Client: My target is the phosphoribosylaminoimidazole carboxylase C-terminal domain-containing protein, possibly just one domain of it: MINILGPEGFEGPYAVEGIKAAMKVPGVTLYIYGKHSSKPRRKLGHVTATGRTVSEAVLRATKAKKAIKLIPSATGGNV

The starting binder is a nanobody, numbered sequentially along its chain: QVQLQESGGGLVQAGGSLRLSCAASGTIDSDDIMGWYRQAPGKERELVAGINSGGSTVYADSVKGRFTISRDNAKNTVYLQMNSLKPEDTAVYYCAVHRPGDSLGVDSVRYWGQGTQVTVSS

Predicted complex (target, then binder):
Amino acid sequence: MINILGPEGFEGPYAVEGIKAAMKVPGVTLYIYGKHSSKPRRKLGHVTATGRTVSEAVLRATKAKKAIKLIPSATGGNV
Amino acid sequence: QVQLQESGGGLVQAGGSLRLSCAASGTIDSDDIMGWYRQAPGKERELVAGINSGGSTVYADSVKGRFTISRDNAKNTVYLQMNSLKPEDTAVYYCAVHRPGDSLGVDSVRYWGQGTQVTVSS
Repeated sequence: MINILGPEGFEGPYAVEGIKAAMKVPGVTLYIYGKHSSKPRRKLGHVTATGRTVSEAVLRATKAKKAIKLIPSATGGNV
Repeated sequence: QVQLQESGGGLVQAGGSLRLSCAASGTIDSDDIMGWYRQAPGKERELVAGINSGGSTVYADSVKGRFTISRDNAKNTVYLQMNSLKPEDTAVYYCAVHRPGDSLGVDSVRYWGQGTQVTVSS
């Protein structure tokens, strides 16, 4: 499980991009918390993955997490 | 043009289970995410779950561990297994197909189903 955290240096409404790209990684499950705004290190979701080994699962979750971006948005952050 | 047909809604007591089905007619792009949204009275429509053709999934946190989305690619059909239902899950559930793009949400939906009512009594 890898947390999706609010980035440093930003507070306020946000959007989540890259969800489709993250889901193209095999065996990935995303959980999106639907919070209105971001703060540094706020938990906004998390990623899990499956694999034949623990290492494969970790690699898949990490790859999916890297595809996700939190972008400032006037309307607030949901998927 | 895609048409979506939902089934499986109904009345159930709290703690119970329901299984929703959504069959799609027509061609769905392999990159498109099919999913479920719900709308309770007086609230905005919200994402519940989504799944792509490869089986990767996304869930709202509110349904984590209770709902499971699955997909039969040969039938272009998605299912939502809803367990441990709560009165708060009462809503009209809509099947959706998303347009190409990076985001999910109501604004990214290309096709909507007609909706099926789920009512959870206490």

How does it sit?

Consultant: Every structure and outcome here is a prediction from a modeled complex, not a measurement. The binder's CDR2 runs alongside a target strand: Thr57 and Tyr59, followed by framework Asp61, pair backbone to backbone with the target's Val28, Leu30 and Ile32. Binder Ile33, Asn52, Ser56 and Val58 surround Met23 on a target helix. In CDR1, Asp31 and Asp32 form salt bridges with that helix's Lys24 and Lys20, respectively. From CDR3, Leu104 rests against target Ile19 and Val79.

Client: What does V109I do?

Consultant: It is expected to enhance affinity, and it becomes the working design. Neither valine nor isoleucine holds a steady target contact at this CDR3 position. Elsewhere, binder Asp102 moves near target Glu17, a pairing of like charges, so the contacts don't explain the gain.

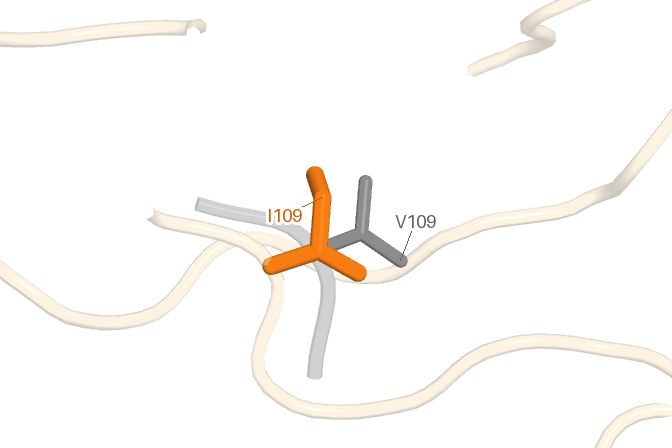
V109I, with no target residue near enough to draw; close-ups show the old side chain in gray, the new in orange and target residues in blue. Only one of the repeated predictions is pictured each time, with dashes for its possible hydrogen bonds; the description keeps to bonds found in a majority of the models.

Client: And S103F, also in CDR3?

Consultant: Affinity is expected to stay about the same. The serine only grazes the target, whereas the phenylalanine ring lies against its Val16, Glu17, Ile71 and Val79. That added contact brings no clear benefit here, and the candidate is set aside.

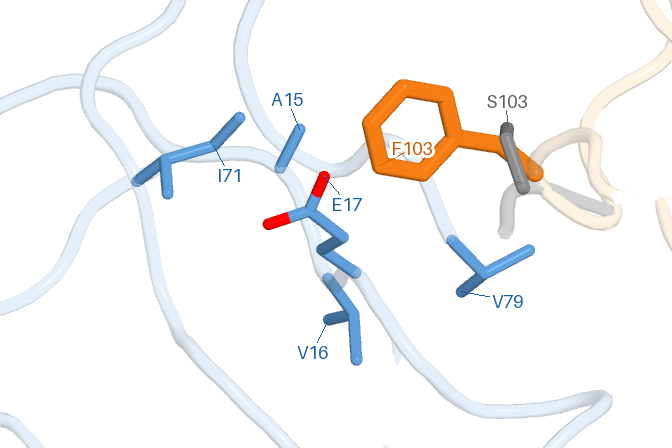
S103F beside target Ala15, Val16, Glu17, Ile71 and Val79.

Client: What about N52E in CDR2?

Consultant: That is expected to reduce affinity. Binder Asn52 hydrogen-bonds to the backbone of target Met23, while glutamate merely leans on that residue. An amide can donate a hydrogen bond to a backbone carbonyl and a carboxylate cannot, which probably accounts for the loss. Asn52 stays.

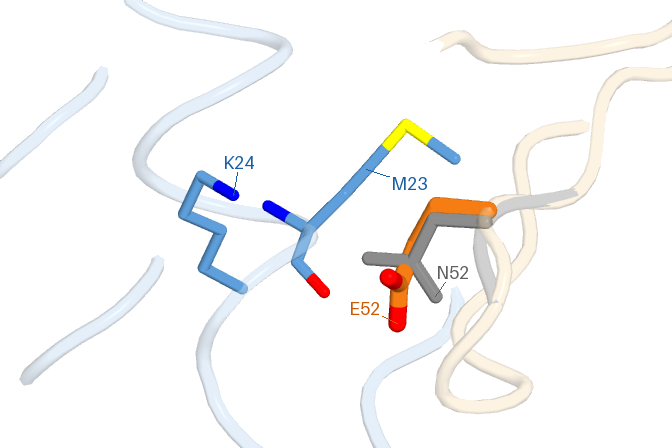
N52E with target Met23 and Lys24.

Client: How does V58I/G101A compare?

Consultant: No real change in affinity is expected. In CDR2, Val58 touches target Met23 and Leu30, and isoleucine extends that reach to Ile19 and Ile32. In CDR3, alanine skims target Lys20 just as glycine does. That lysine also gains a bond to the backbone of binder Asp31 and recovers its salt bridge with Asp32. The pair is tolerated but not adopted.

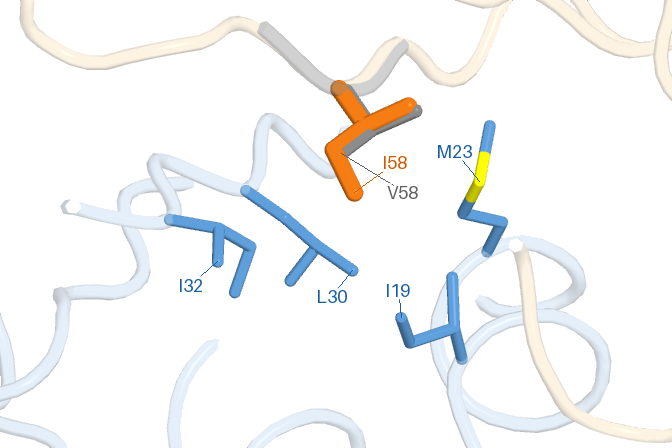
V58I among target Ile19, Met23, Leu30 and Ile32.

Client: Suppose we make Y59F.

Consultant: Expected affinity holds level. Both rings lie on target Thr29 and Tyr31, and the backbone pairing with Leu30 and Ile32 survives, so the hydroxyl looks dispensable. Binder Asp32 bridges to target Lys20, and Leu104 adds a backbone bond with target Val79, without shifting the result. The working design keeps tyrosine.

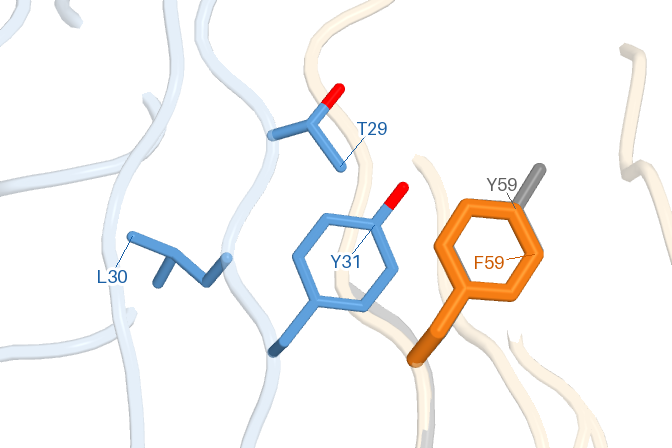
Y59F against target Thr29, Leu30 and Tyr31.

Client: What happens with R99K in CDR3?

Consultant: It is expected to leave affinity much as it is. The backbone of Arg99 hydrogen-bonds to target Lys20, which the replacement hardly reaches. Binder Asp102 loses a backbone bond to target Gly18 but also moves away from Glu17, so the effects may cancel. Arginine remains.

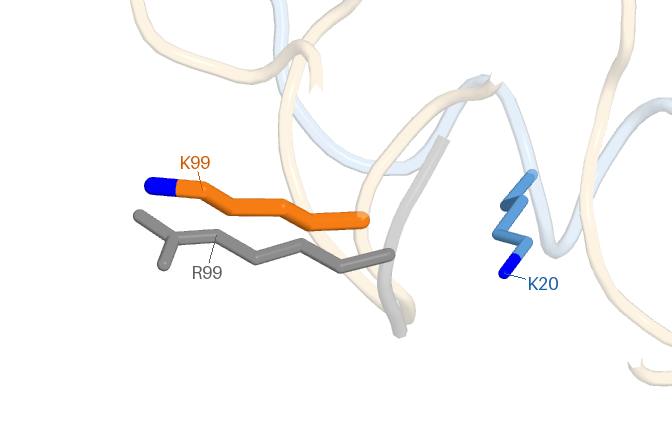
R99K near target Lys20.

Client: And G101R?

Consultant: The expected effect on affinity is negligible. Glycine and arginine both make only glancing contact with target Lys20, suggesting that this CDR3 side chain has little part in the interface. Binder Asp102 again leaves target Glu17, with no evident reward. The mutation isn't kept.

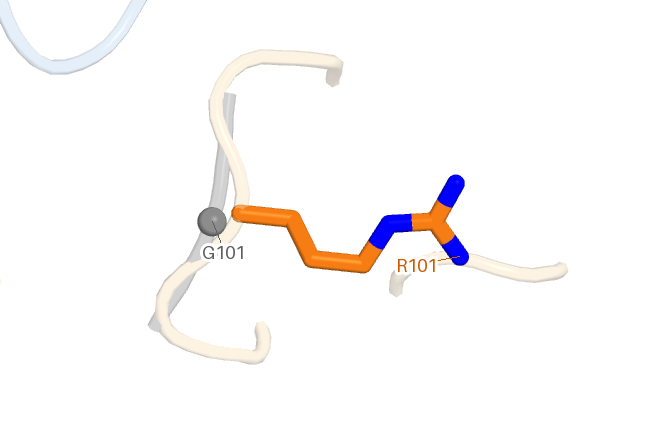
G101R, with no target residue close enough to show.

Client: How does S103L fare?

Consultant: This candidate is expected to reduce affinity, so it is dropped. Serine brushes target Val16, Lys20 and Val79, while leucine settles only against Glu17. It may be placing a greasy side chain beside a charge without reaching the nonpolar residues that phenylalanine covers.

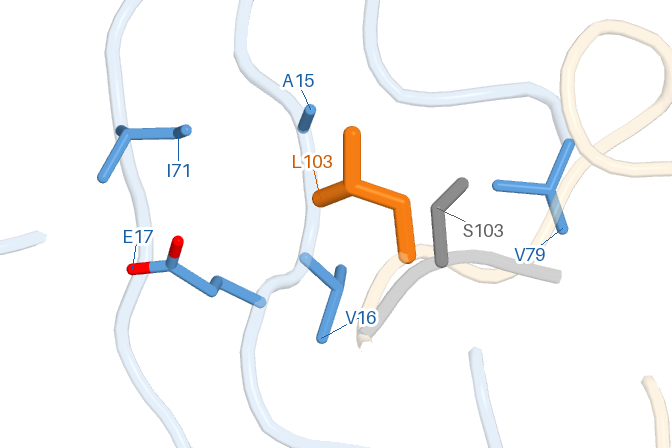
S103L with target Ala15, Val16, Glu17, Ile71 and Val79.

Client: What about V58F/Y59N in CDR2?

Consultant: Together they are expected to reduce affinity sharply. Val58 normally sits on target Met23 and Leu30, and Tyr59 on Thr29 and Tyr31, but this candidate has no reliable placement, so its contacts can't be read. Phenylalanine might crowd the space between helix and strand, or asparagine might give up needed ring packing. The two can't be separated, and neither is kept.

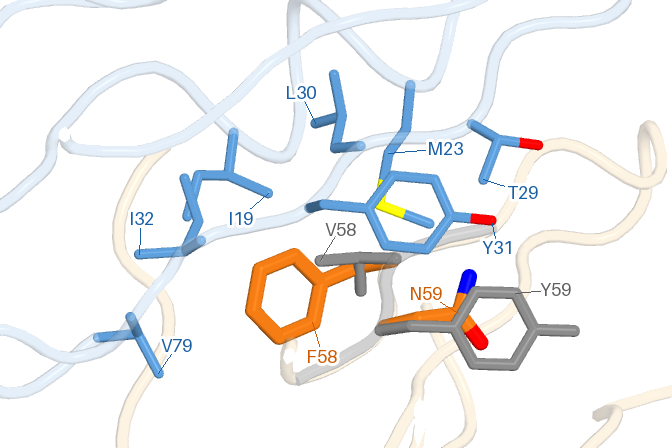
V58F/Y59N with target Ile19, Met23, Thr29, Leu30, Tyr31, Ile32 and Val79.

Client: And D32P/V58A?

Consultant: The pair is expected to reduce affinity and is left behind. In the working design, binder Asp32 only just reaches target Lys20, and proline makes no lasting contact. Alanine at 58 still touches target Met23 and Leu30, though with less bulk. Binder Asp102 gains a bond to Lys20's backbone. Thinner packing or a constrained CDR1 could be responsible.

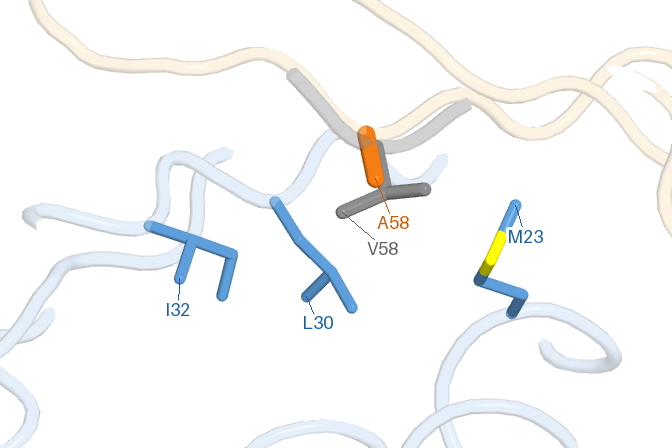
V58A beside target Met23, Leu30 and Ile32.

Client: What does L104G do in CDR3?

Consultant: It is expected to reduce affinity greatly. Leucine nestles against target Ile19 and Val79, and with glycine the binder has no dependable modeled position. Removing the side chain probably costs a hydrophobic anchor and loosens the loop as well. Leu104 stays.

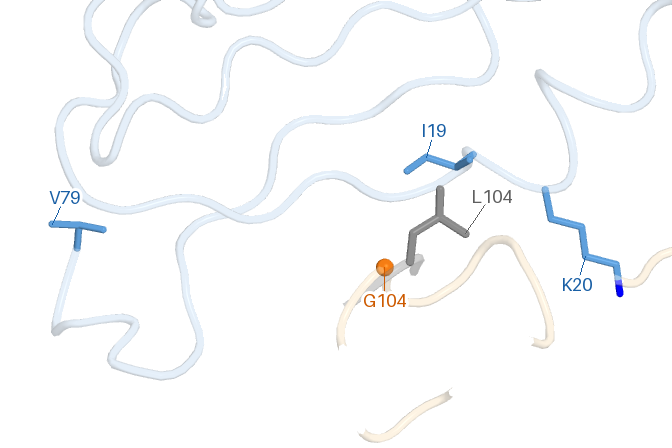
L104G with target Ile19, Lys20 and Val79.

Client: How about P100S, in the same loop?

Consultant: That one is expected to enhance affinity, and it joins V109I in the working design. Proline and serine alike scarcely touch target Lys20, but binder Val58 now reaches target Ile19. Releasing proline's backbone constraint may let the binder seat more snugly.

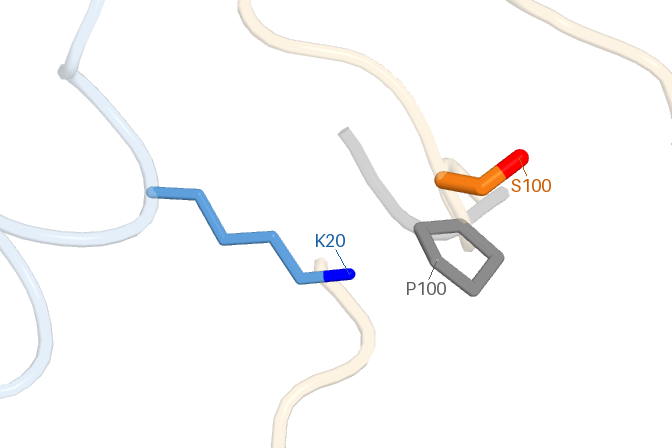
P100S near target Lys20.

Client: And I33F in CDR1?

Consultant: I33F is expected to reduce affinity. Isoleucine contacts both target Lys20 and Met23, while phenylalanine keeps only Met23. Binder His98, Gly101 and Leu104 pick up contacts with Lys20, but the Asp31 salt bridge to target Lys24 goes, as does Val58's contact with Ile19. The ring seems too bulky for this spot on the helix, so isoleucine stays.

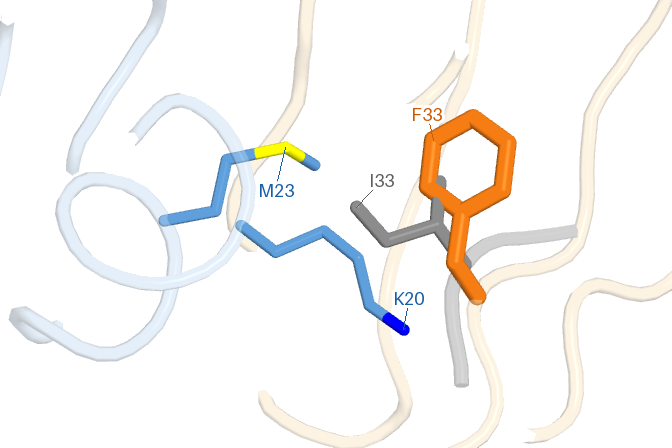
I33F against target Lys20 and Met23.

Client: What about S103F/S108D in CDR3?

Consultant: This combination is expected to enhance affinity, and both mutations enter the working design. Where Ser103 only skims target Val16 and Val79, phenylalanine covers those plus Ala15 and Glu17. Position 108 has no steady target contact before or after, while binder His98 now lies against target Lys20 and hydrogen-bonds to it. S103F alone makes no clear difference before P100S, and S108D is never tested alone, so neither can take sole credit.

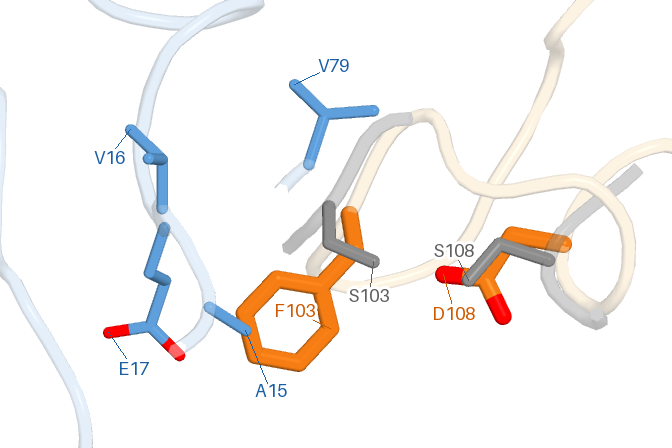
S103F/S108D with target Ala15, Val16, Glu17 and Val79.

Client: What happens with D107G?

Consultant: We would expect it to reduce affinity. Neither residue at this CDR3 position holds on to the target, yet binder His98 loses its hydrogen bond to target Lys20. Aspartate may help maintain a loop shape that glycine relaxes, and it is retained.

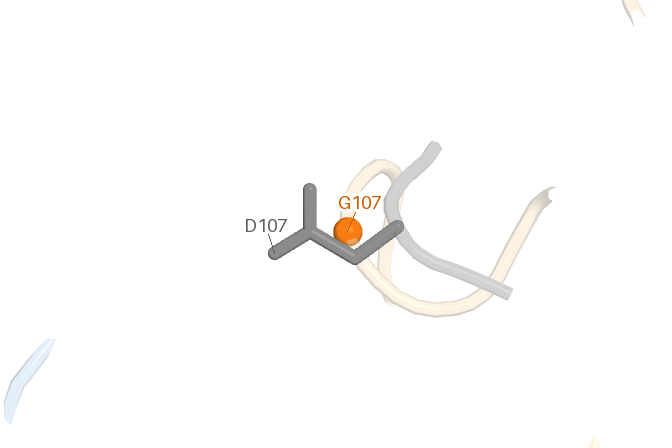
D107G, with no target residue within drawing distance.

Client: And D29S/D107G?

Consultant: That is also expected to reduce affinity, and it isn't adopted. Neither position, 29 in CDR1 or 107, has a steady target contact before or after. Target Lys20 gains a bond to the backbone of binder Asp31 but again loses the one to His98. D107G alone could account for the result, and D29S offers no rescue.

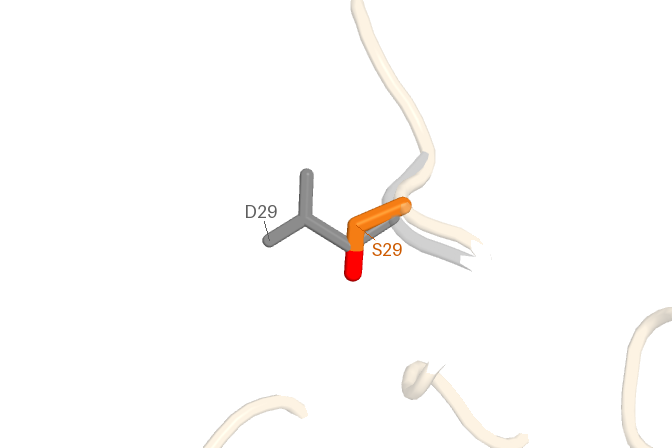
D29S, with no target residue near enough to appear.

Client: How does Y59F/F103Q do?

Consultant: It is expected to reduce affinity substantially. Phe59 preserves the tyrosine's packing and strand pairing. Gln103, however, loses Val79 and only brushes target Ala15, Val16, Glu17 and Ile71. Binder Asp102 picks up target Gly18, but the Val58 contact with Ile19 and the His98 bond to Lys20 disappear. Since Y59F alone is neutral in an earlier design, losing the ring at 103 is the likelier cause. The working design stands.

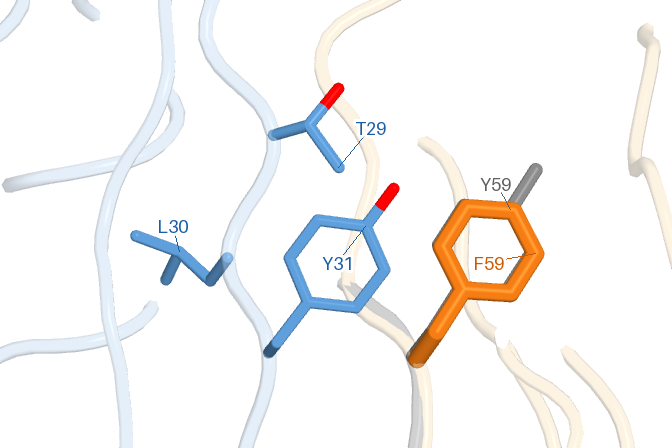
Y59F alongside target Thr29, Leu30 and Tyr31.

Client: Which design is best overall?

Consultant: The one carrying P100S/S103F/S108D/V109I, all in CDR3. It is expected to enhance affinity greatly over the start, and its interface is modeled with confidence: QVQLQESGGGLVQAGGSLRLSCAASGTIDSDDIMGWYRQAPGKERELVAGINSGGSTVYADSVKGRFTISRDNAKNTVYLQMNSLKPEDTAVYYCAVHRSGDFLGVDDIRYWGQGTQVTVSS

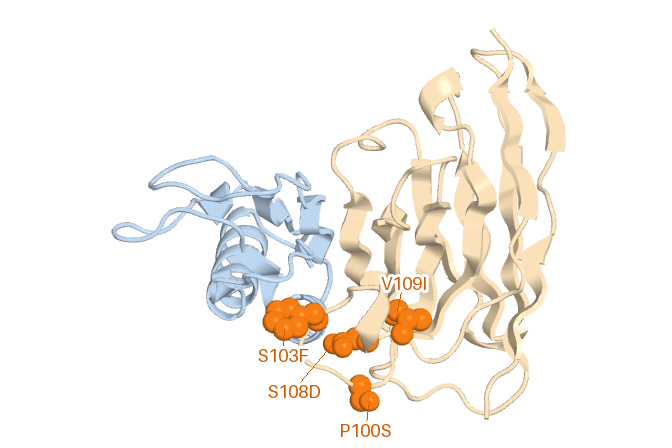
The final complex, with the target in pale blue, the binder in pale orange and side chains that differ from the start as orange spheres.

Client: So what does this target want from a binder?

Consultant: The predictions favor keeping the backbone pairing of binder positions 57, 59 and 61 with the target strand, and an aromatic ring at 59 over target Thr29 and Tyr31. Around target Met23, they favor a hydrogen-bond donor such as Asn52 and medium-sized aliphatic residues such as Ile33 and Val58. The target's helix lysines suit polar partners, Asp31 for Lys24 and His98 for Lys20. CDR3 does best with hydrophobic Leu104 on target Ile19 and Val79 and, in the company of Ser100 and Asp108, Phe103 across target Ala15 to Glu17. Residues with little or no target contact matter too, perhaps by shaping the loop: Ser100, Asp107 and Ile109 are preferred.

The predictions argue against glutamate at 52, phenylalanine at 33, leucine at 103 and glycine at 104 or 107. They also disfavor the combinations V58F/Y59N, D32P/V58A and Y59F/F103Q. Extra contact alone is no guarantee of higher predicted affinity, especially when it displaces existing contacts along the target helix.